Side-chain requirements of a nanobody designed against an ABM domain-containing protein

The nanobody covered a surface of its target, an ABM domain-containing protein, where helices lay beside β-strands and a short loop. The helical part mixed acidic side chains with small hydrophobic ones, while the loop and strand offered exposed backbone for hydrogen bonding. All structures described here, and all gains, losses and neutral effects, were computational estimates rather than measurements.

Target sequence: MSEQIRLVILITTLPGRGHEQIAAFERLAPTVRAEEGCLRYDLHQVAGDPDRFVLIEQWAGRQALDAHDAAPHMVEADAANKAFRAGPAEVIRLAADPVA

Starting nanobody: QVQLVETGGGLVQPGGSLRLSCTASGFSLTDSNSHWVRQAPGKGLEWLSGIGGESGTTFYADSVKGRFTISRDNAKNTLYLQMNSLQPDDTAVYFCAKKAPESLGVRGFYWGQGTQVTVSS

Predicted structure:
Amino acid sequence: MSEQIRLVILITTLPGRGHEQIAAFERLAPTVRAEEGCLRYDLHQVAGDPDRFVLIEQWAGRQALDAHDAAPHMVEADAANKAFRAGPAEVIRLAADPVA
Amino acid sequence: QVQLVETGGGLVQPGGSLRLSCTASGFSLTDSNSHWVRQAPGKGLEWLSGIGGESGTTFYADSVKGRFTISRDNAKNTLYLQMNSLQPDDTAVYFCAKKAPESLGVRGFYWGQGTQVTVSS
């Protein structure tokens, strides 16, 4: 069993385009959640800022995350997302275990 | 500077072959996954093939399995797509894309500018 991988993804859209991030996530999430080793895939809008989001991801191991990064739906989503994203999403990798 | 440059496109007759190249600079192709994608006239993007960064594991869309082969030369930092048995509906602009390396702390892909492949008698 590989160590689980926990990610926090910081997303900013162009001003006034946060609704497009939500729509894109609603279309994509069922496919991602069905991927082997996807344990969590949840988008949160930042309170008070409709153009900022936090995506919470949890993967069973490195192989699952690598497969996700290689998945056709992720490559195609990246190309489409450029229309409304303000820049690349920042990735924060968390320690495998939460602090007790 | 991170850059991806596709070459090797051109005009080919049906049944013919081409090898596309994508040369990377500013990073190593082995530090993240790379892909080939195409866009036919008037259509959306179609993912064709991918290769794992460290693992080198290859993946193919059903539409191109058996005809297309992805490969990589790490010494030349170059990604290849060997395309055989080309047909007119393979006509498209072909792009390479590379997952941003984990060390950069971002999610996304770098994209080349594309190379035109035209299959016509």

Residues were numbered sequentially along each chain, not by an antibody scheme. In the starting model, the binder's CDR3 reached from the target's strands to its helices, where H35 of CDR1 and the framework residues W47 and W111 gathered around target V75. Each mutant was made from, and compared with, the best design at that point, termed the parent sequence.

1. The predicted effect of V106→L with R107→Y, both in CDR3, was detrimental. Binder R107 had formed salt bridges with target E57 and D69. Tyrosine kept the backbone hydrogen bond to target A89 and lay against target I9, A89 and V91, but had no charge to offer the two acids. Leucine only grazed target P88, on which valine had rested. The lost salt bridges were a plausible cause, although the two replacements could not be separated.

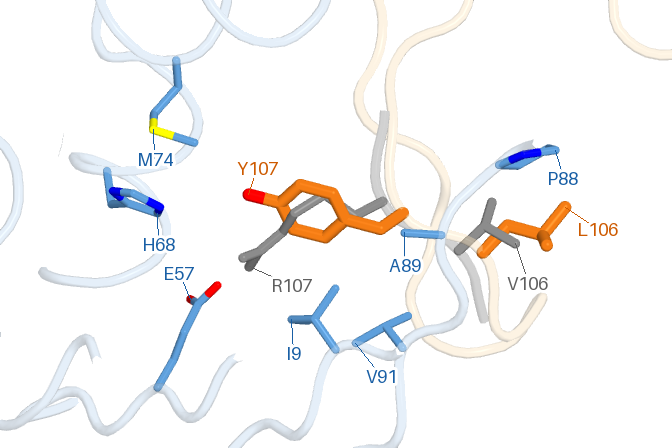
V106→L and R107→Y near target I9, E57, P88, A89 and V91, with old side chains in gray, new ones in orange and target residues in blue. Dashes in these pictures mark polar contacts in a single prediction; the discussion ignores those that don't recur across predictions.

2. When the change was R107→S with G108→H, the binder's modelled hold on the target was looser. The mutant could not be placed reliably, so its contacts were unknown. Serine, short and neutral, could not have reproduced the salt bridges to target E57 and D69, and histidine added bulk where the binder's glycine had only brushed target D78.

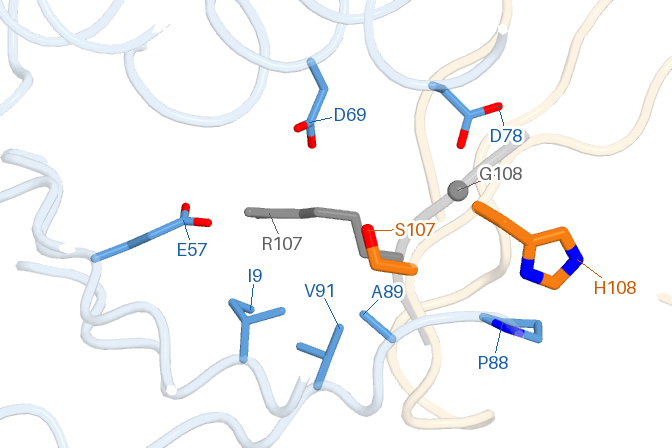
R107→S and G108→H, shown with target E57, D69, D78 and A89.

3. On computed evidence, E102→V with R107→K seemed to hurt binding severely. Valine removed the CDR3 carboxylate that had paired with target R62. Lysine preserved the positive charge at binder position 107, but not the broad guanidinium group that suits arginine to bridging two acids. No dependable arrangement of the complex emerged, and either loss could have been responsible.

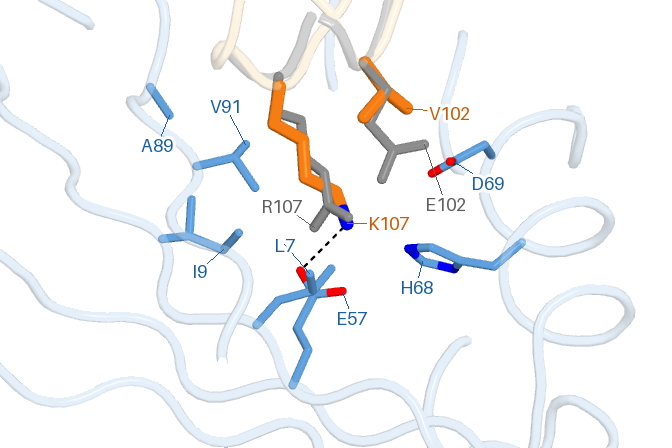
E102→V and R107→K, shown with target L7, E57, D69 and V91.

4. Binding after G52→M, in CDR2, was predicted to be stronger. Neither glycine nor methionine made a persistent contact with the target, so direct packing did not explain the gain. Elsewhere, binder F109 acquired a backbone hydrogen bond to target K82, which may have reflected a small shift in how the nanobody sat. M52 was carried forward into the parent sequence.

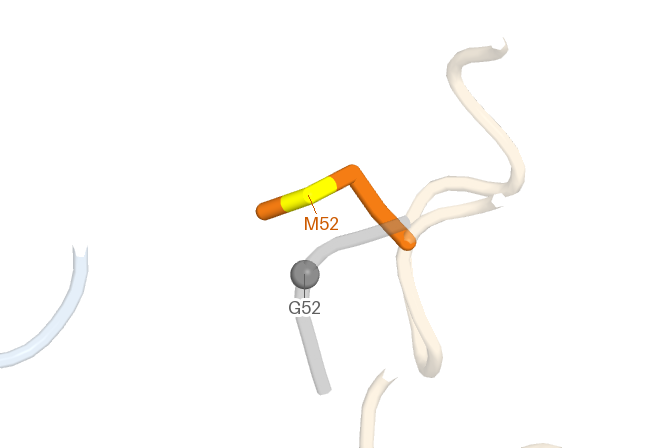
G52→M, with no target residue near enough to be drawn.

5. In the computational screen, E102→G with R107→Y was predicted to weaken binding greatly. The pair removed the charges that had tied CDR3 to target R62, E57 and D69, and glycine may also have made the loop more flexible. These explanations were inferred from the parent's contacts, because the mutant's position on the target was uncertain.

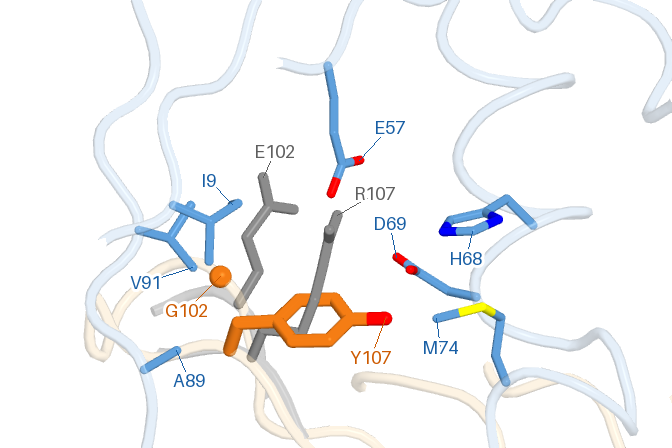
E102→G and R107→Y, shown with target I9, E57, H68 and D69.

6. The computed effect of K99→Y with V106→A was strongly detrimental. In the parent sequence, K99 of CDR3 lay against target D69 and formed a salt bridge with it, while binder V106 covered target P88. Tyrosine substituted a bulky neutral ring for the charge, and alanine offered less surface to the proline. Without a trustworthy model of the bound mutant, their contributions remained unresolved.

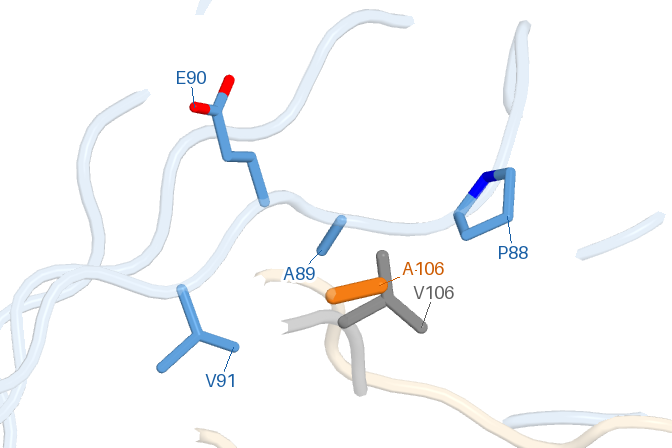
V106→A, shown with target P88, A89, E90 and V91.

7. With G108→K and F109→I in CDR3, the binder's predicted hold was looser. Lysine reached target P88, and isoleucine retained the packing against target V75 and D78, but the backbone hydrogen bonds from binder position 109 to target D78 and K82 disappeared. Binder R107 also lost its salt bridge to target D69, binder W111 its hydrogen bond to target D78, and binder L45 its contact with target A79. New packing of binder M52 on target D66 and binder R107 on target V91 apparently did not compensate.

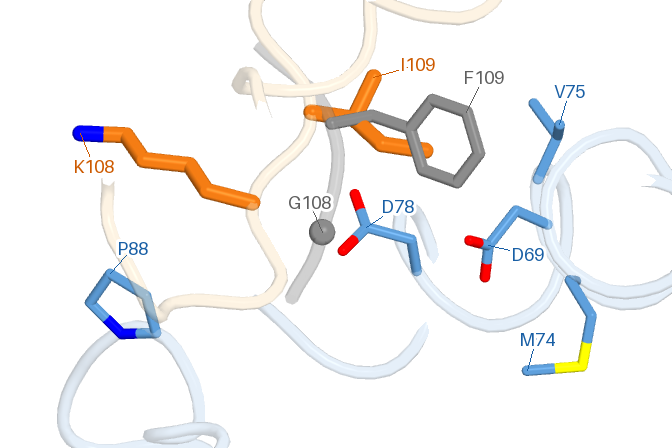
G108→K and F109→I, shown with target M74, V75, D78 and P88.

8. The CDR3 pair G105→Y and V106→N seemed, by computation, to hurt binding badly. Binder G105 had been hydrogen-bonded, backbone to backbone, with target V91, a close approach that a large ring might obstruct. Asparagine put a polar amide where valine had met the nonpolar ring of target P88. The prediction settled on no clear binding mode, leaving both explanations tentative.

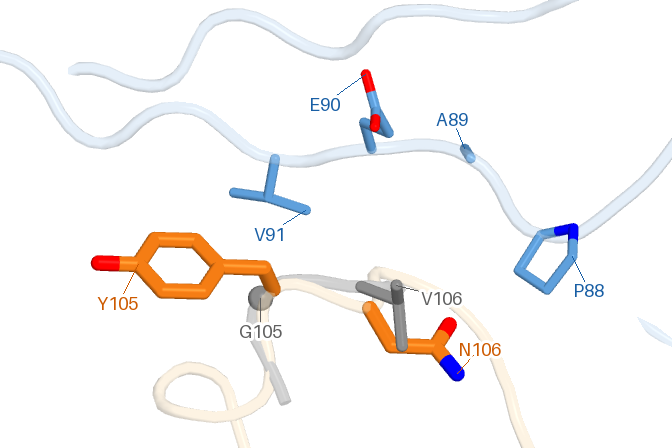
G105→Y and V106→N, shown with target P88, A89, E90 and V91.

9. Binding after S34→T in CDR1 and V106→T in CDR3 was expected to be much weaker. Binder S34 had made no lasting target contact, and the mutant could not be positioned with confidence. Threonine resembles valine in shape but would have brought a hydroxyl to target P88, while an added methyl at binder position 34 might have disturbed the nanobody's own packing. The contacts did not account for so large a loss.

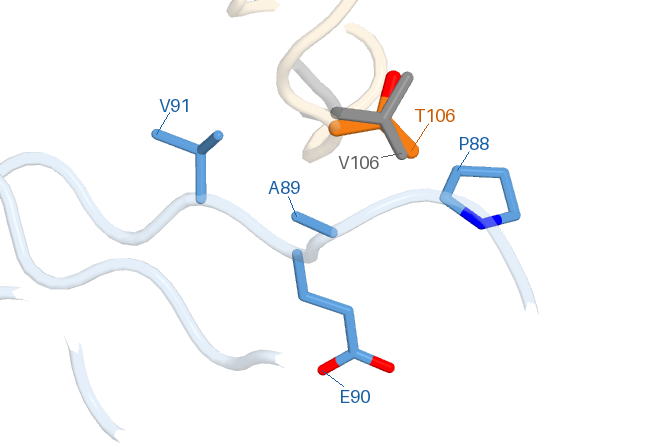
V106→T, shown with target P88, A89, E90 and V91.

10. In the screen, N33→S in CDR1 with V106→R in CDR3 was predicted to strengthen binding greatly. Serine settled against target A70, which asparagine had only skimmed in the parent. In CDR2, M52 gained contacts with target D66 and A70, and binder F59 also reached that alanine, suggesting that the smaller residue let this face draw closer to the helix. Arginine maintained the packing on target P88 despite the nearby positive charge of target K82, whose hydrogen bond to the backbone of binder F109 was lost. Neither replacement could be credited alone, and both entered the parent sequence.

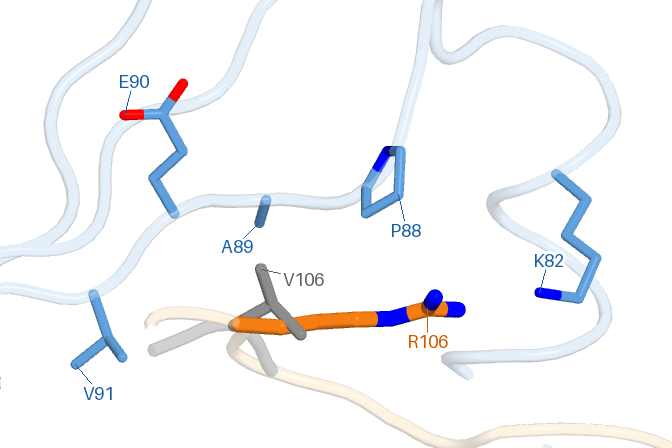
V106→R, shown with target K82, P88, A89 and V91.

11. The predicted effect of F109→M was strongly detrimental. The binder's phenylalanine had lain against target M74, V75 and D78. Methionine kept the latter two contacts and the backbone hydrogen bond to target D78, but no longer touched target M74. This single replacement suggested that hydrophobicity was insufficient here, and that a broad, rigid ring fitted the helical surface better than a flexible chain.

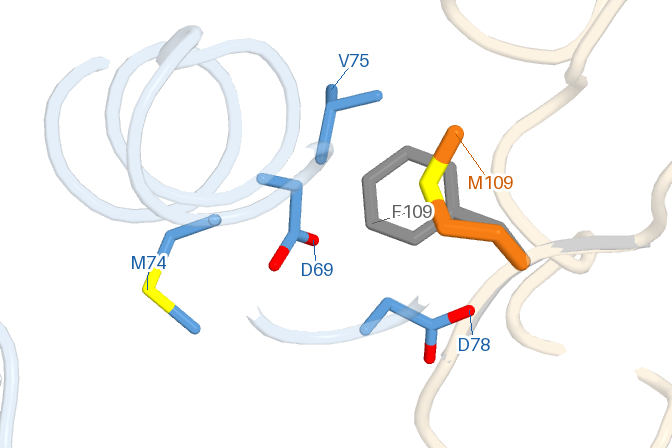
F109→M, shown with target D69, M74, V75 and D78.

12. When the change was E102→M with L104→S, both in CDR3, the modelled hold was tighter. Binder E102 had formed salt bridges with target R62 and R93, whereas methionine lay against the strand residues L7 and V91 of the target. Exposed salt bridges often contribute little because water competes for the charges, so covering a hydrophobic patch may have been the better exchange. Binder position 104 had no stable contact before or after, although an indirect contribution remained possible. Both replacements were carried forward.

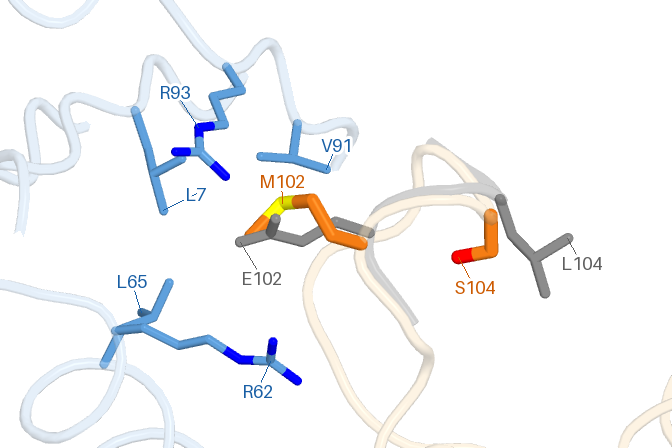
E102→M and L104→S, shown with target L7, R62, V91 and R93.

13. Judged by computation, F109→A seemed to hurt binding. Alanine still touched target D78 and made backbone hydrogen bonds to target D78 and K82, but the ring's contacts with target M74 and V75 were gone. Binder M102 gained packing on target L65, and binder R107 a hydrogen bond to target H68. These adjustments may have made the loss milder than with methionine, but the result again pointed to the value of the ring.

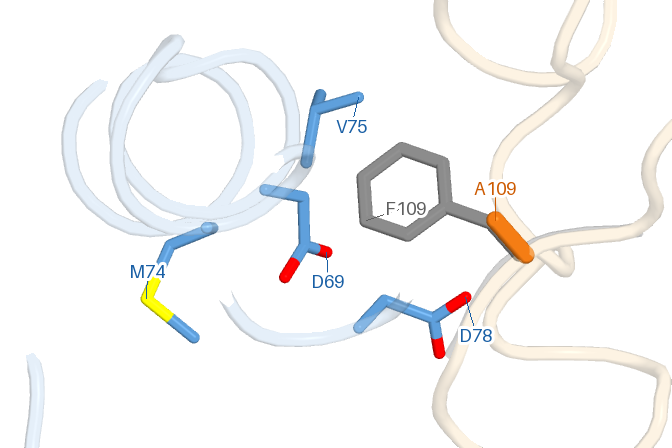
F109→A, shown with target D69, M74, V75 and D78.

14. Binding after H35→F, in CDR1, was predicted to be much weaker. Phenylalanine contacted target A70 and V75, as histidine had. However, binder M52 and F59 both left target A70, and binder F109 lost its backbone hydrogen bond to target D78. The slightly larger, nonpolar ring may have displaced its neighbors from the helix while preserving its own contacts.

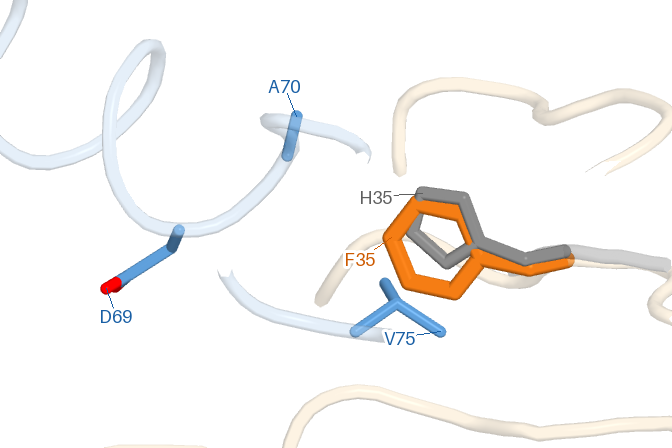
H35→F, shown with target D69, A70 and V75.

15. In the screen, S33→G with G105→D was predicted to weaken binding greatly. Glycine gave up the serine's contact with target A70, and binder M52 and F59 lost theirs too. Aspartate retained the backbone hydrogen bond to target V91, while binder M102 moved from target L7 to target R93 and binder K99 gained a salt bridge with target D69. Lost packing at either site could have outweighed the new interactions, so neither replacement could be singled out.

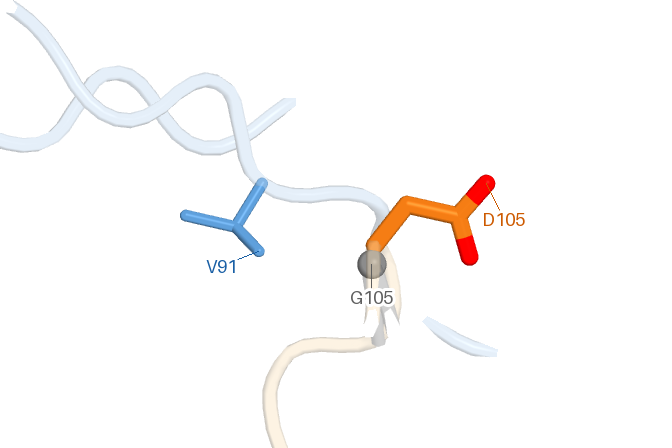
G105→D, shown with target V91.

16. The computed effect of R106→L was neutral, and the parent sequence was retained. Leucine rested on target P88 as arginine had, implying that this contact relied on the hydrocarbon part of the side chain more than on its charge. The tolerance of leucine also pointed to R107→Y as the likelier cause of the loss in mutant 1, although the surrounding sequence differed.

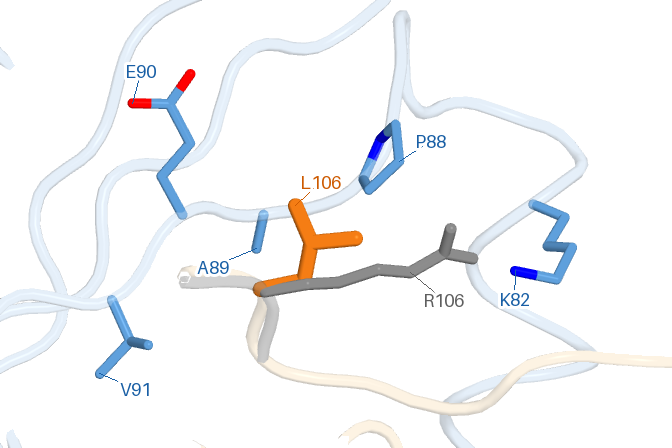
R106→L, shown with target K82, P88, A89 and V91.

17. With R106→Y, the binder's predicted hold was neither tighter nor looser, and arginine was kept. Tyrosine likewise lay against target P88. Charged, aliphatic and aromatic side chains thus served about equally well, probably because each supplied enough nonpolar surface to cover the proline.

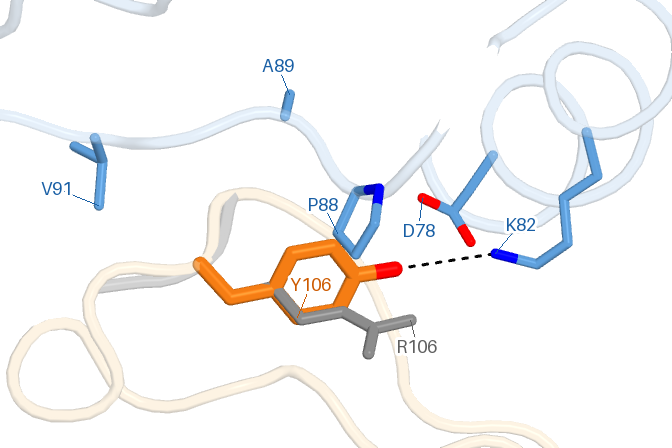
R106→Y, shown with target D78, K82, P88 and V91.

The best design overall was mutant 12, which combined N33→S, G52→M, E102→M, L104→S and V106→R. It was predicted to bind far better than the starting nanobody, and its interface was modelled with confidence.

Final nanobody: QVQLVETGGGLVQPGGSLRLSCTASGFSLTDSSSHWVRQAPGKGLEWLSGIMGESGTTFYADSVKGRFTISRDNAKNTLYLQMNSLQPDDTAVYFCAKKAPMSSGRRGFYWGQGTQVTVSS

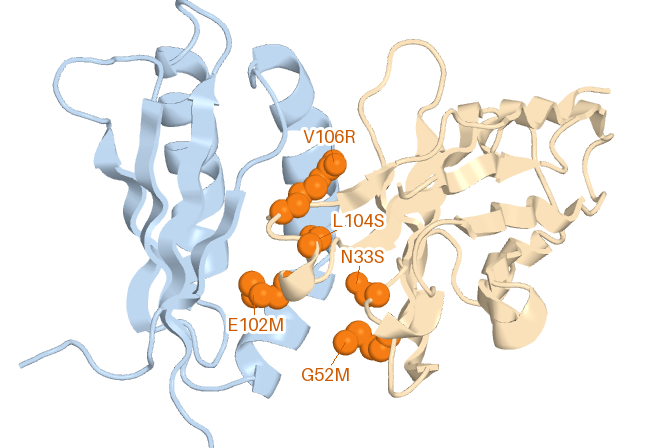
The whole final complex, with the target in pale blue, the binder in pale orange and the side chains that differ from the start as orange spheres.

Taken together, the predictions favored a binder anchored through CDR3. Arginine at position 107 bridged target E57 and D69, and phenylalanine at 109 covered target M74, V75 and D78, while the backbones of binder G105 and R107 paired with target V91 and A89. Methionine at binder position 102, introduced together with serine at 104, suited the patch formed by target L7 and V91, and binder E54 supplied a salt bridge to target R62. Binder position 106 accepted arginine, leucine or tyrosine against target P88.

On the helical surface, the predictions favored binder S33, H35, M52 and F59 clustered around target A70, with binder K99 beside target D69. The framework residues L45, W47 and W111, which were never varied, covered the target's helix between P72 and K82. The clearest replacements to avoid were methionine or alanine at binder position 109 and phenylalanine at 35, each unfavorable alone. On the less direct evidence of paired replacements, the predictions also disfavored giving up binder R107 or K99, adding side chains at binder G105 or G108, and placing glycine at 33 or alanine, asparagine or threonine at 106.